User: How can a binder grip a surface where acidic side chains, costly to strip of water, lie beside greasy ones? The target is a Sodalis protein containing a peptidase S24/S26A/S26B/S26C domain, and the binder is a nanobody.

Target sequence: MYSILGRMVMREMMEQGVDLNALVSASAATYYMRSGSSSVNAGIREGALLVVDCSVTPVHGSIVIAAVNGRYVMRRLLLRERPALQHLDKLNDLIDTESLENEQQDGDAAIFGVITYIINDARSKKFDDNPCM

Starting nanobody: QVQLVESGGGSVQPGGSLRLSCVVSGYTILLARMGWFRQVPGKGLEWVSGISSSGSSTYYADSVKGRFTISQDNAKNTVYLQMNSLKPEDTAMYYCAAKTLLPRGGGEYAYWGKGTQVTVSS

In silico complex, binder last:
Amino acid sequence: MYSILGRMVMREMMEQGVDLNALVSASAATYYMRSGSSSVNAGIREGALLVVDCSVTPVHGSIVIAAVNGRYVMRRLLLRERPALQHLDKLNDLIDTESLENEQQDGDAAIFGVITYIINDARSKKFDDNPCM
Amino acid sequence: QVQLVESGGGSVQPGGSLRLSCVVSGYTILLARMGWFRQVPGKGLEWVSGISSSGSSTYYADSVKGRFTISQDNAKNTVYLQMNSLKPEDTAMYYCAAKTLLPRGGGEYAYWGKGTQVTVSS
């Protein structure tokens, strides 16, 4: 959306007919999860609704839900010479994806799915306009 | 869509060498455990060799240890099987296969190539 005359009217900024199920491409492979933690780098607030798609193939930079030590965790996939799952805020905290091959059982996925949407509730956040510097 | 395409098969005399290639498209081998299988007509599939997703661990069936070497080139998304000291018993259709970390195909080899024929005879 752009303005030819260097101005913008509110009506031209609005999208109409938004169907949230269509937006997130909801299917039998779509799961909804609540985040138990936050991440500044990924823009995830605690309690955010995560849309997870188990049919999407992850790429470099995808935020995935992975099974690590019997628990599901959120991590960023790095596809380099030695692929790894990076902690979302502690960038030196890496888990080699090959280590997940040893935890994988028949029929179980080491990477459960890709987070496609993060929905934060903007109304309930505690505001801090002067954080400790 | 994941596709695996083998090449490099052919006819060779006993004691000869061949190098098989498997080019993977639609998925990165960095997130897959790759393997080679072979089949003689009328018999079941036999696992031949495997390689971990990082390429750091390689595995071989006893019948090919010391003669075959599996490797991968991550930049070309390609897996190789170097076959040396070939024997008539190595005659088979050779298949490349992938075991991925994803929900589909996780924990088992779900993706297969069409195969490449290797014939060892005098």
């Amino acid at each position: 959306m752009y303005s030819i005359l260097g101005r913008m009217v509110m009506r031209e900024m609005m999208e109409q007919g938004v169907d949230l199920n269509a937006l997130v491409s909801a299917s039998a492979a779509t799961y909804y999860m609540r985040s138990g933690s936050s991440s500044v780098n990924a823009g995830i607030r605690e309690g955010a609704l995560l849309v997870v798609d188990c049919s999407v193939t992850p790429v470099h930079g995808s935020i995935v839900i992975a099974a690590v030590n019997g628990r599901y965790v959120m991590r960023r996939l790095l596809l380099r010479e030695r692929p790894a799952l990076q902690h979302l805020d502690k960038l030196n905290d890496l888990i080699d994806t090959e280590s997940l091959e040893n935890e994988q059982q028949d029929g179980d996925a080491a990477i459960f799915g890709v987070i496609t949407y993060i929905i934060n509730d903007a109304r309930s956040k505690k505001f801090d306009d002067n954080p400790c510097m | 869509q994941v596709q695996l395409v083998e090449s490099g098969g052919g006819s060779v005399q006993p004691g000869g060498s061949l190098r098989l290639s498997c080019v993977v498209s639609g998925y990165t081998i960095l997130l897959a455990r790759m393997g080679w299988f072979r089949q003689v007509p009328g018999k079941g599939l036999e696992w031949v060799s495997g390689i971990s997703s990082s390429g750091s661990s390689t595995y071989y069936a006893d019948s090919v240890k010391g003669r075959f070497t599996i490797s991968q080139d991550n930049a070309k998304n390609t897996v190789y099987l170097q076959m040396n000291s070939l024997k008539p018993e190595d005659t088979a259709m050779y298949y490349c296969a992938a075991k991925t970390l994803l929900p589909r195909g996780g924990g088992e080899y779900a993706y297969w190539g069409k195969g490449t024929q290797v014939t060892v005879s005098s």

Advisor: It generally needs polar partners for the charges and nonpolar cover for the rest. Every structure and outcome here is computed, not measured. Numbering runs sequentially along each chain, without an antibody scheme. Replacements are always in the binder, and each step builds on the incumbent, the best design so far.

User: Does p.Ser52Asp + p.Ser57Arg + p.Leu101Asp bring stronger predicted binding than the starting design?

Advisor: No, predicted binding weakens greatly, and no reliable pose emerges. In CDR2, Ser52 hydrogen-bonds to target Glu98, which Ser57 only grazes. In CDR3, Leu101 packs against target Glu101 and Ala110. Both aspartates would face acids, so repulsion is plausible.

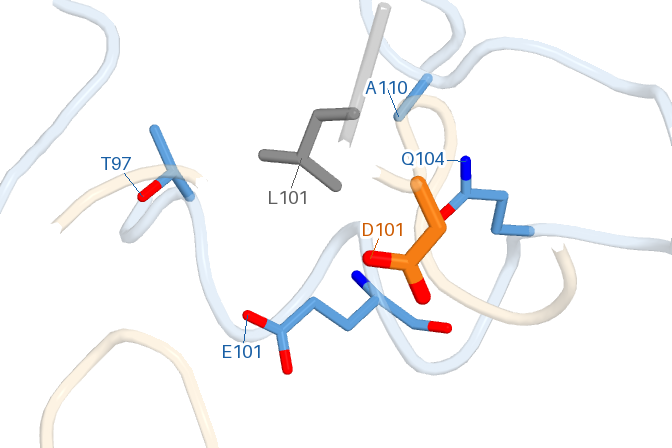
The p.Leu101Asp replacement is overlaid on the earlier pose near target Glu101 and Ala110, with the old side chain gray, the new orange and target residues blue. These views use one predicted model apiece and draw its polar contacts as dashes; the text goes by what most predictions agree on, which may be fewer bonds.

User: Might p.Ser53Lys be expected to bind more poorly?

Advisor: Yes, poorer binding is expected, with an uncertain pose. Ser53 in CDR2 hydrogen-bonds to target Glu101 through both backbone and side chain. Lysine offers a complementary charge, but probably cannot reproduce the short hydroxyl's geometry.

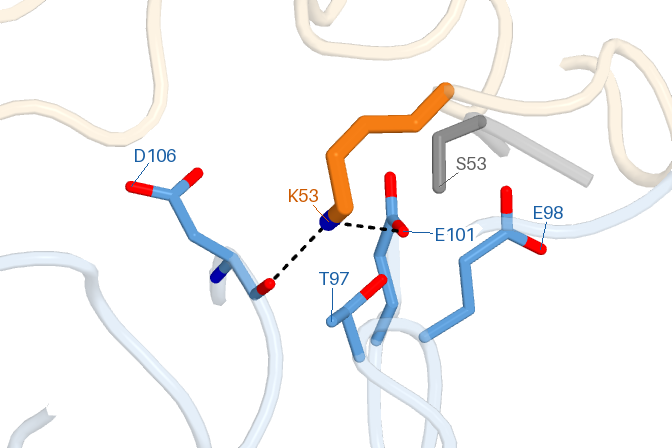
The p.Ser53Lys replacement appears with target Glu98 and Glu101.

User: What is the expected outcome of p.Tyr59Trp?

Advisor: Probably improved binding, making this the incumbent. Neither ring at this CDR2 position touches the target steadily, and binder Ser56 loses a hydrogen bond to target Glu98, so the contacts don't explain the gain.

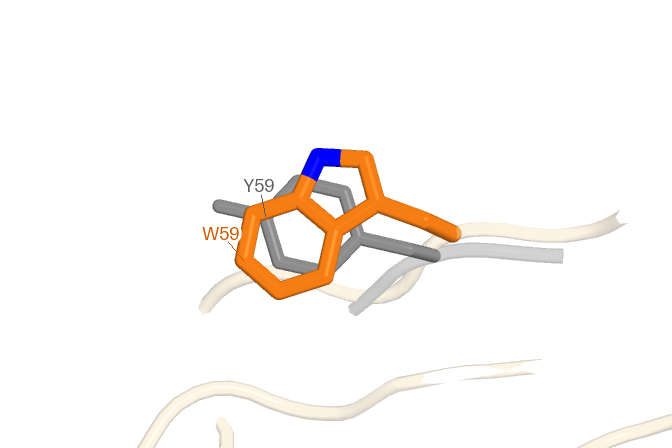
The p.Tyr59Trp replacement has no target residue close enough to draw.

User: True or false: p.Leu31Ser + p.Arg33Lys + p.Ser54Asp would boost predicted affinity.

Advisor: False; predicted affinity falls steeply, without a dependable pose. In CDR1, Leu31 covers target Leu77, Leu79 and Thr97, while Arg33 forms a salt bridge with target Glu101. Ser54 in CDR2 hydrogen-bonds to target Glu98. Lost nonpolar cover, a shorter cation and an acid facing an acid could each contribute.

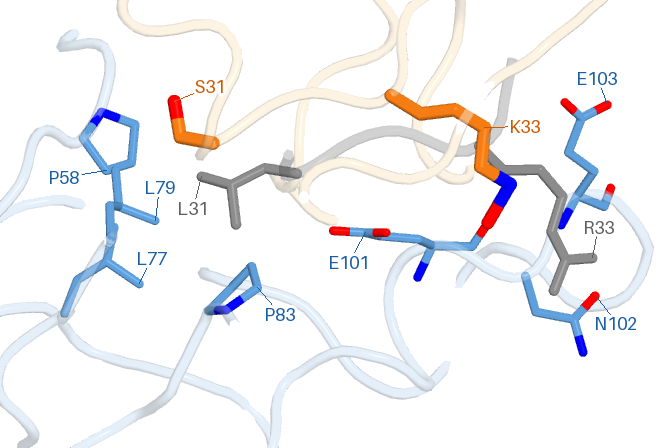
The p.Leu31Ser and p.Arg33Lys replacements appear with target Leu77, Leu79 and Glu101.

User: Does p.Ser57Lys + p.Gly105Tyr + p.Gly107Arg strengthen binding in the model?

Advisor: No, modelled binding is much weaker and the placement unresolved. Binder Ser57 and Gly105 have no steady partners, and binder Gly107 brushes the target's Gln104 to Asp108 loop. Replacing both glycines may restrict how CDR3 bends.

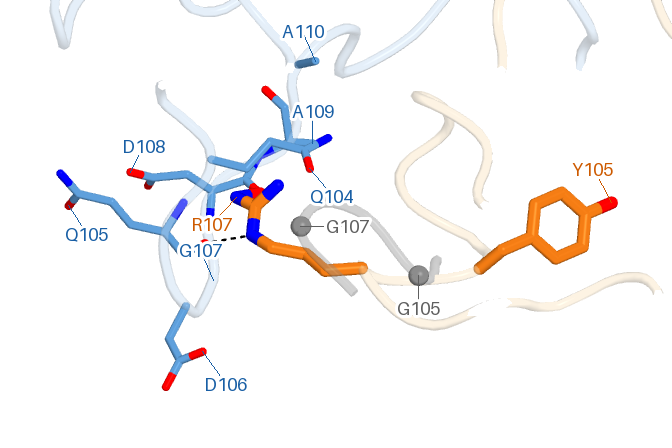
The p.Gly107Arg and p.Gly105Tyr replacements appear with target residues Gln104 through Ala110.

User: Might p.Tyr27Phe + p.Leu30Arg + p.Leu102Arg bind more poorly?

Advisor: Yes, far poorer binding is expected, with no settled pose. In CDR1, Tyr27 grazes target Thr57 and Leu30 rests on target Pro83. Leu102 in CDR3 lies near target Pro58, Ala109 and Ile111, nonpolar company that may suit arginine badly.

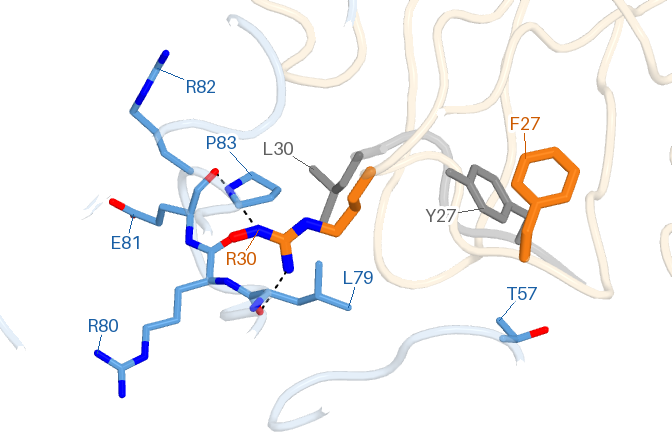
The p.Leu30Arg and p.Tyr27Phe replacements appear with target Thr57, Glu81 and Pro83.

User: What is the expected outcome of p.Leu30Lys + p.Leu31Phe + p.Ser54Ile?

Advisor: Probably improved binding, and all three enter the incumbent. The pose shifts. Lys30 only skims target Arg80, Glu81 and Pro83, while Phe31 covers target Leu79 and Pro83, giving up Leu77 and Thr97. Ile54 loses serine's side-chain hydrogen bond to target Glu98 but keeps the backbone one, and packs against target Arg82, Pro83 and Glu98. Binder Arg33 switches its salt bridge from target Glu101 to Asp108. Fuller nonpolar cover around the proline may help, though no replacement can be credited alone.

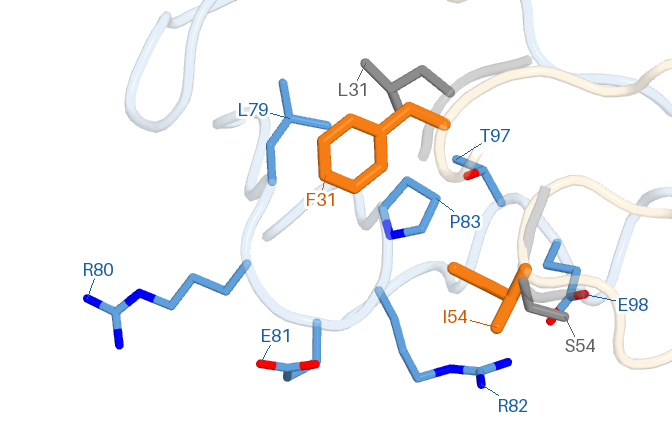
The p.Leu31Phe and p.Ser54Ile replacements appear with target Leu79, Arg82, Pro83 and Glu98.

User: True or false: p.Phe31Tyr + p.Ser53Arg + p.Lys99Thr would raise predicted affinity.

Advisor: False; predicted affinity drops sharply, leaving no trustworthy pose. Tyrosine brings a hydroxyl toward target Leu79 and Pro83, and arginine removes the small partner of target Glu101. Threonine cannot keep the salt bridge from Lys99, in CDR3, to target Asp108. Any of these could hurt.

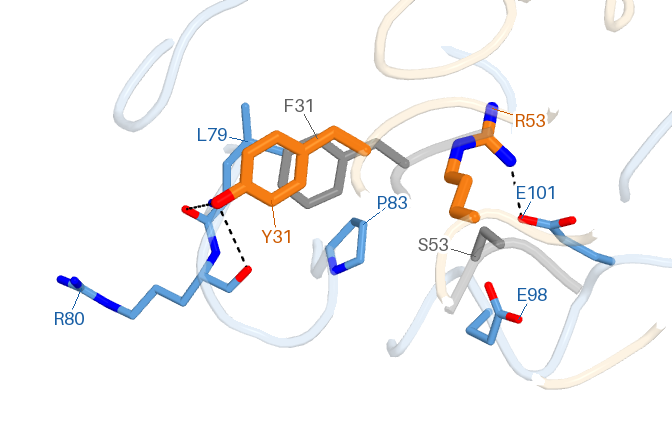
The p.Ser53Arg and p.Phe31Tyr replacements appear with target Leu79, Pro83 and Glu101.

User: Does p.Arg33Asn + p.Ser52Asn + p.Pro103Leu give stronger predicted binding?

Advisor: No, it weakens greatly, and the model cannot place the binder reliably. Asn33 lacks the charge to pair with target Asp108, and Asn52 alters a hydrogen-bond partner of target Glu98. Pro103 sits against target Cys54, Pro58 and Phe112; leucine stays nonpolar but may loosen CDR3.

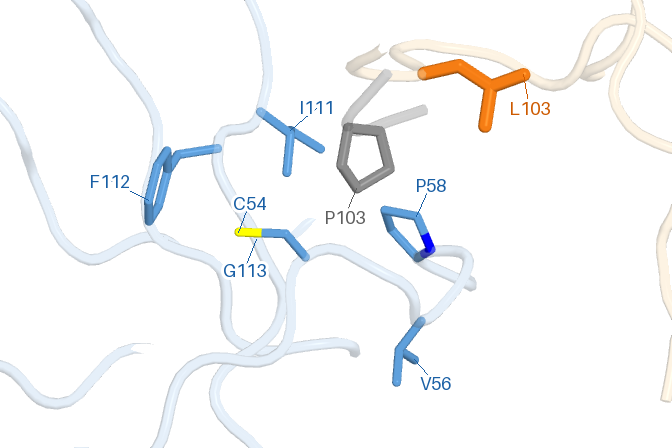
The p.Pro103Leu replacement appears with target Cys54, Pro58 and Phe112.

User: Might p.Gly107Arg alone be expected to bind more poorly?

Advisor: Yes, poorer binding is expected. The glycine grazes target Ala109 and Ala110, whereas arginine grazes only Ala110 and finds no salt bridge. Binder Trp47 gains packing on target Glu103, Arg33 loses it on target Glu101, and Lys99 moves its hydrogen bond from target Gln105's backbone to its side chain. These exchanges don't clearly explain the loss.

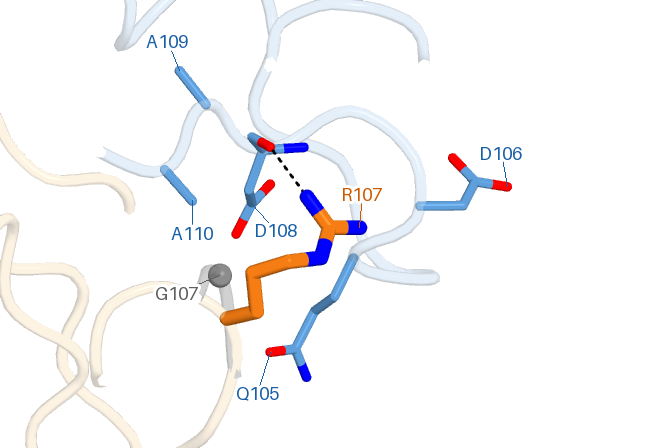
The p.Gly107Arg replacement appears with target Asp108, Ala109 and Ala110.

User: What is the expected outcome of p.Lys30Ser + p.Ser52Arg + p.Trp59Ser?

Advisor: Probably greatly diminished binding, with the pose in doubt. Lys30 has only glancing contacts, but Trp59 now lies against target Glu101, Asn102 and Glu103, a surface serine could hardly cover. Arginine may also be too long to bond with target Glu98 as Ser52 does.

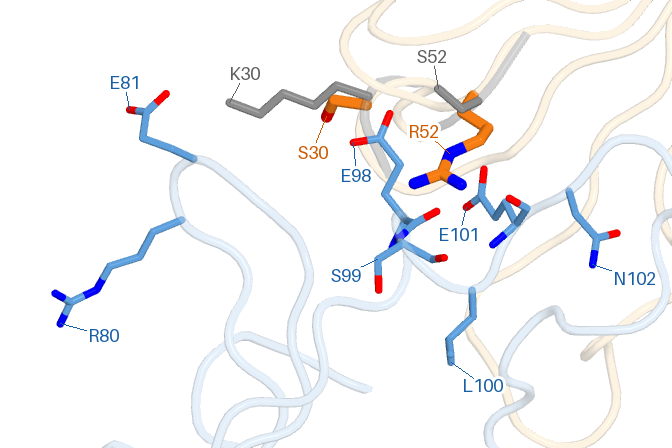
The p.Ser52Arg and p.Lys30Ser replacements are overlaid on the earlier pose near target Glu81 and Glu98.

User: True or false: p.Ser56Ile + p.Lys99His + p.Pro103Met would boost computed affinity.

Advisor: False; computed affinity plunges, and no clear pose forms. Isoleucine lacks the hydroxyl with which Ser56 again bonds to target Glu98. Histidine, mostly neutral, is a poor substitute opposite target Asp108, and flexible methionine may fit the target's Cys54 and Pro58 patch less well than proline.

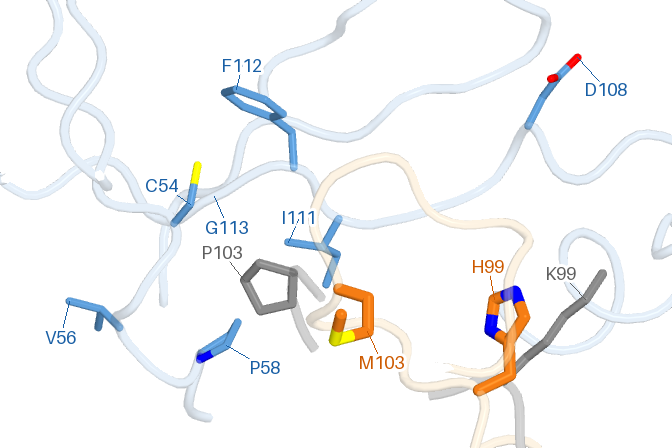
The p.Pro103Met and p.Lys99His replacements appear with target Cys54, Pro58, Asp108 and Phe112.

User: Does p.Arg33Asn + p.Lys99Ser + p.Gly107Val strengthen predicted binding?

Advisor: No, predicted binding is far weaker, without a credible pose. Both cations that pair with target Asp108 disappear, which seems the likeliest cause. Valine also adds bulk near target Ala109 and Ala110.

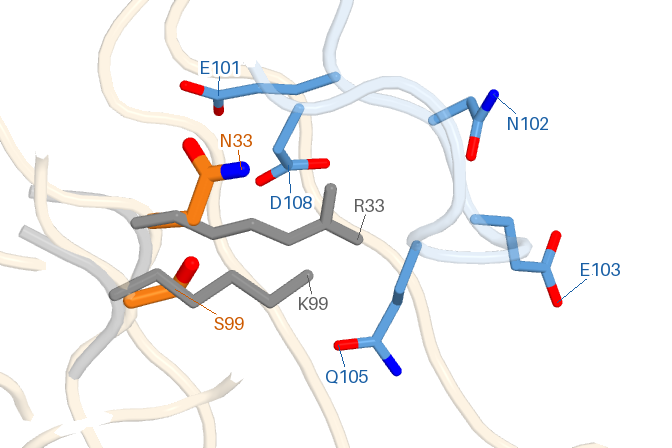
The p.Arg33Asn and p.Lys99Ser replacements are overlaid on the earlier pose near target Gln105 and Asp108.

User: Might p.Ile54Glu + p.Leu101Tyr + p.Pro103His bind more poorly?

Advisor: Yes, much poorer binding is expected, and the placement is uncertain. Glutamate puts a negative charge where Ile54 packs on target Glu98. Leu101 lightly touches a nonpolar group including target Leu77, Pro83 and Ile111, and Pro103 meets another, so larger, more polar rings may fit badly.

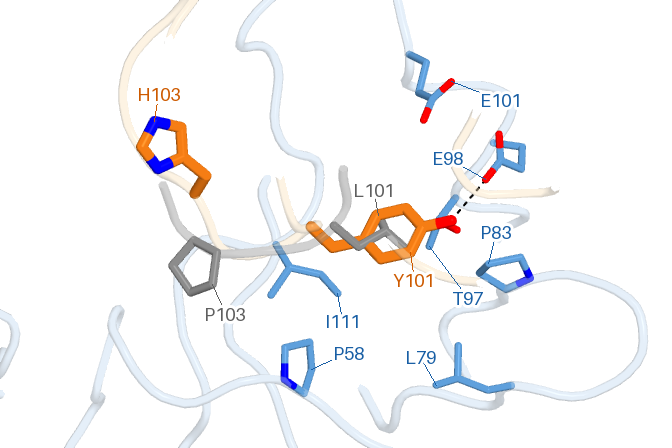
The p.Leu101Tyr and p.Pro103His replacements appear with target Pro58, Pro83 and Ile111.

User: What is the expected outcome of p.Lys30Arg + p.Ser53Lys + p.Gly55Glu?

Advisor: Probably much diminished binding, with no firm pose. Arg30 preserves the charge near target Glu81, but Lys53 repeats a replacement already unfavorable alone. Gly55 in CDR2 bonds through its backbone to target Glu98, which a glutamate might repel.

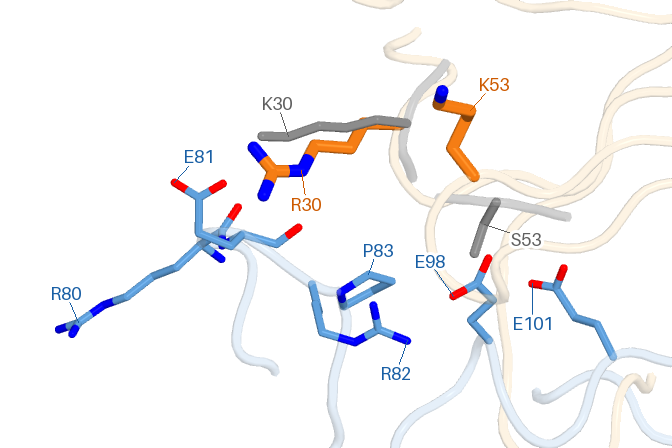
The p.Ser53Lys and p.Lys30Arg replacements are overlaid on the earlier pose near target Glu81 and Glu101.

User: True or false: p.Ile29Leu + p.Ser57Lys + p.Gly107Arg would raise predicted affinity.

Advisor: True, predicted affinity rises, and all three join the incumbent. Where Ser57 merely grazes target Glu98, Lys57 hydrogen-bonds to the backbone of target Glu98 and Glu101. Position 29 in CDR1 has no steady contact before or after, and Arg107 just brushes target Ala110. Binder Leu101 gains packing on target Pro83 and Ile111, and binder Arg104 bonds to target Tyr31.

Since Arg107 alone is unfavorable, the gain probably involves Lys57, Leu29 or both. The earlier setback with Lys57 and Arg107 includes Tyr105 and precedes the pose shift, so context appears to matter.

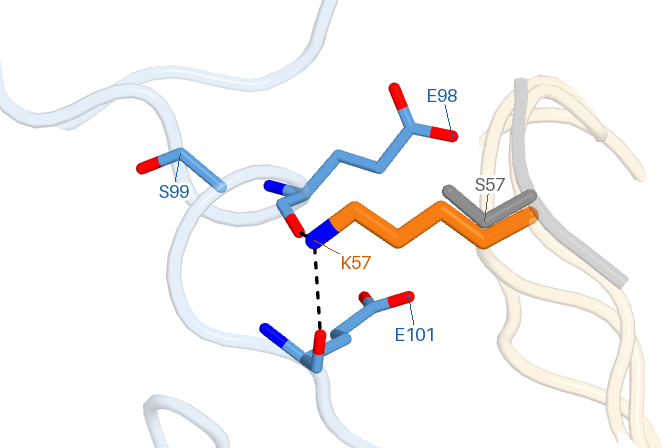
The p.Ser57Lys replacement appears with target Glu98, Ser99 and Glu101.

User: Does p.Arg33Asn + p.Gly55Asp + p.Leu101Gln give stronger modelled binding?

Advisor: No, modelled binding weakens greatly, and the pose becomes unreliable. Asn33 forfeits the salt bridge to target Asp108, Asp55 brings an acid near target Glu98, and Gln101 sets a polar amide against target Pro83 and Ile111. Each is a plausible liability.

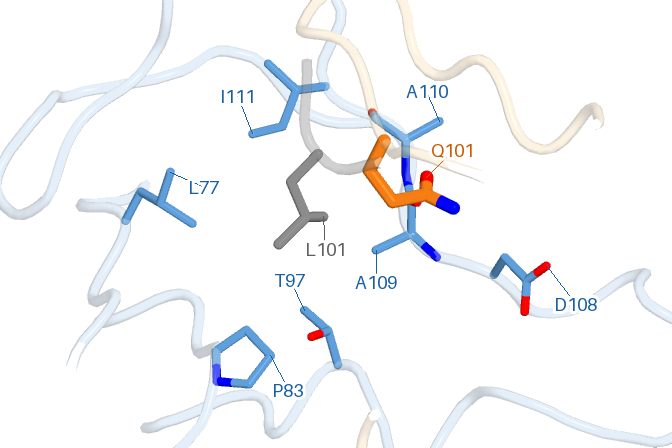
The p.Leu101Gln replacement is overlaid on the earlier pose near target Leu77, Pro83 and Ile111.

User: Might p.Ile54Tyr + p.Lys57Asp + p.Arg104Lys be expected to bind more poorly?

Advisor: Yes, far poorer binding is expected, with no convincing placement. Aspartate cannot donate Lys57's hydrogen bonds to the target backbone, and tyrosine may crowd target Arg82 and Pro83. Lys104 could keep arginine's backbone bond with target Ile111, yet might not reach target Tyr31.

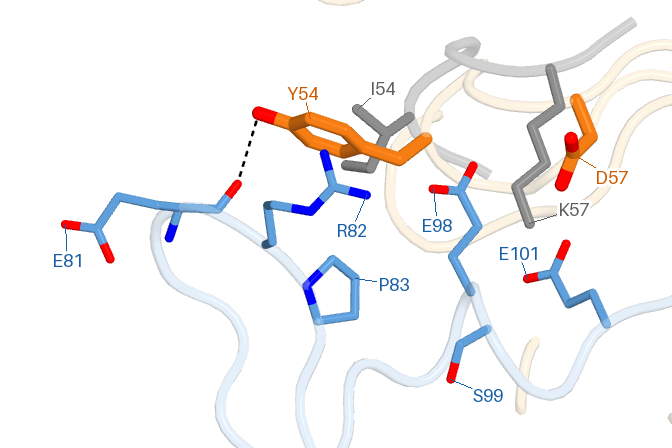
The p.Ile54Tyr and p.Lys57Asp replacements appear with target Arg82, Pro83, Glu98 and Glu101.

User: Which design comes out best?

Advisor: The incumbent carrying p.Ile29Leu + p.Leu30Lys + p.Leu31Phe + p.Ser54Ile + p.Ser57Lys + p.Tyr59Trp + p.Gly107Arg. It is predicted to bind far better than the start, with a confidently modelled interface.

Final nanobody: QVQLVESGGGSVQPGGSLRLSCVVSGYTLKFARMGWFRQVPGKGLEWVSGISSIGSKTWYADSVKGRFTISQDNAKNTVYLQMNSLKPEDTAMYYCAAKTLLPRGGREYAYWGKGTQVTVSS

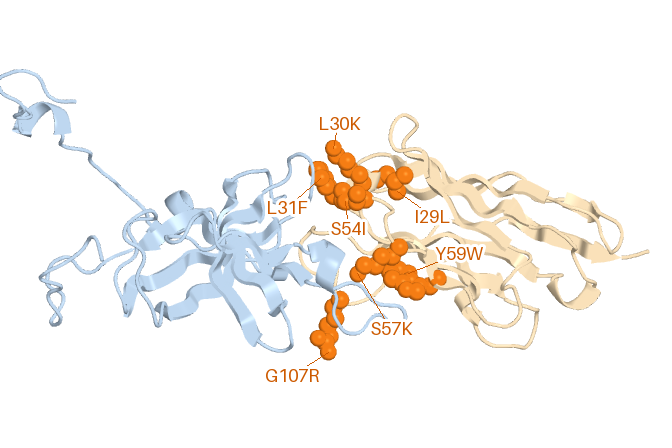
The final complex shows the target in pale blue and the binder in pale orange, with side chains that differ from the start as orange spheres.

User: What does this target want from a binder?

Advisor: The predictions favor small hydroxyls at binder positions 52, 53 and 56 for target Glu98 and Glu101, with Lys57 reaching their backbone. They favor cations with definite partners: Arg33 and Lys99 for target Asp108, and Lys30, which ends up paired with target Glu81. Nonpolar Phe31, Ile54 and Leu101 surround target Pro83, while Pro103 covers target Cys54 and Pro58. Trp59 lies along target Glu101 to Glu103, and Arg104 bonds to target Tyr31 and Ile111.

They disfavor acids in CDR2 near target Glu98, long cations at binder positions 52 and 53, polar groups on the nonpolar patches, and losing the partners of target Asp108. Most of those warnings come from combined replacements, so they are inferences. Positive charge alone does not appear sufficient on this acidic surface; it seems to need the right reach and a partner.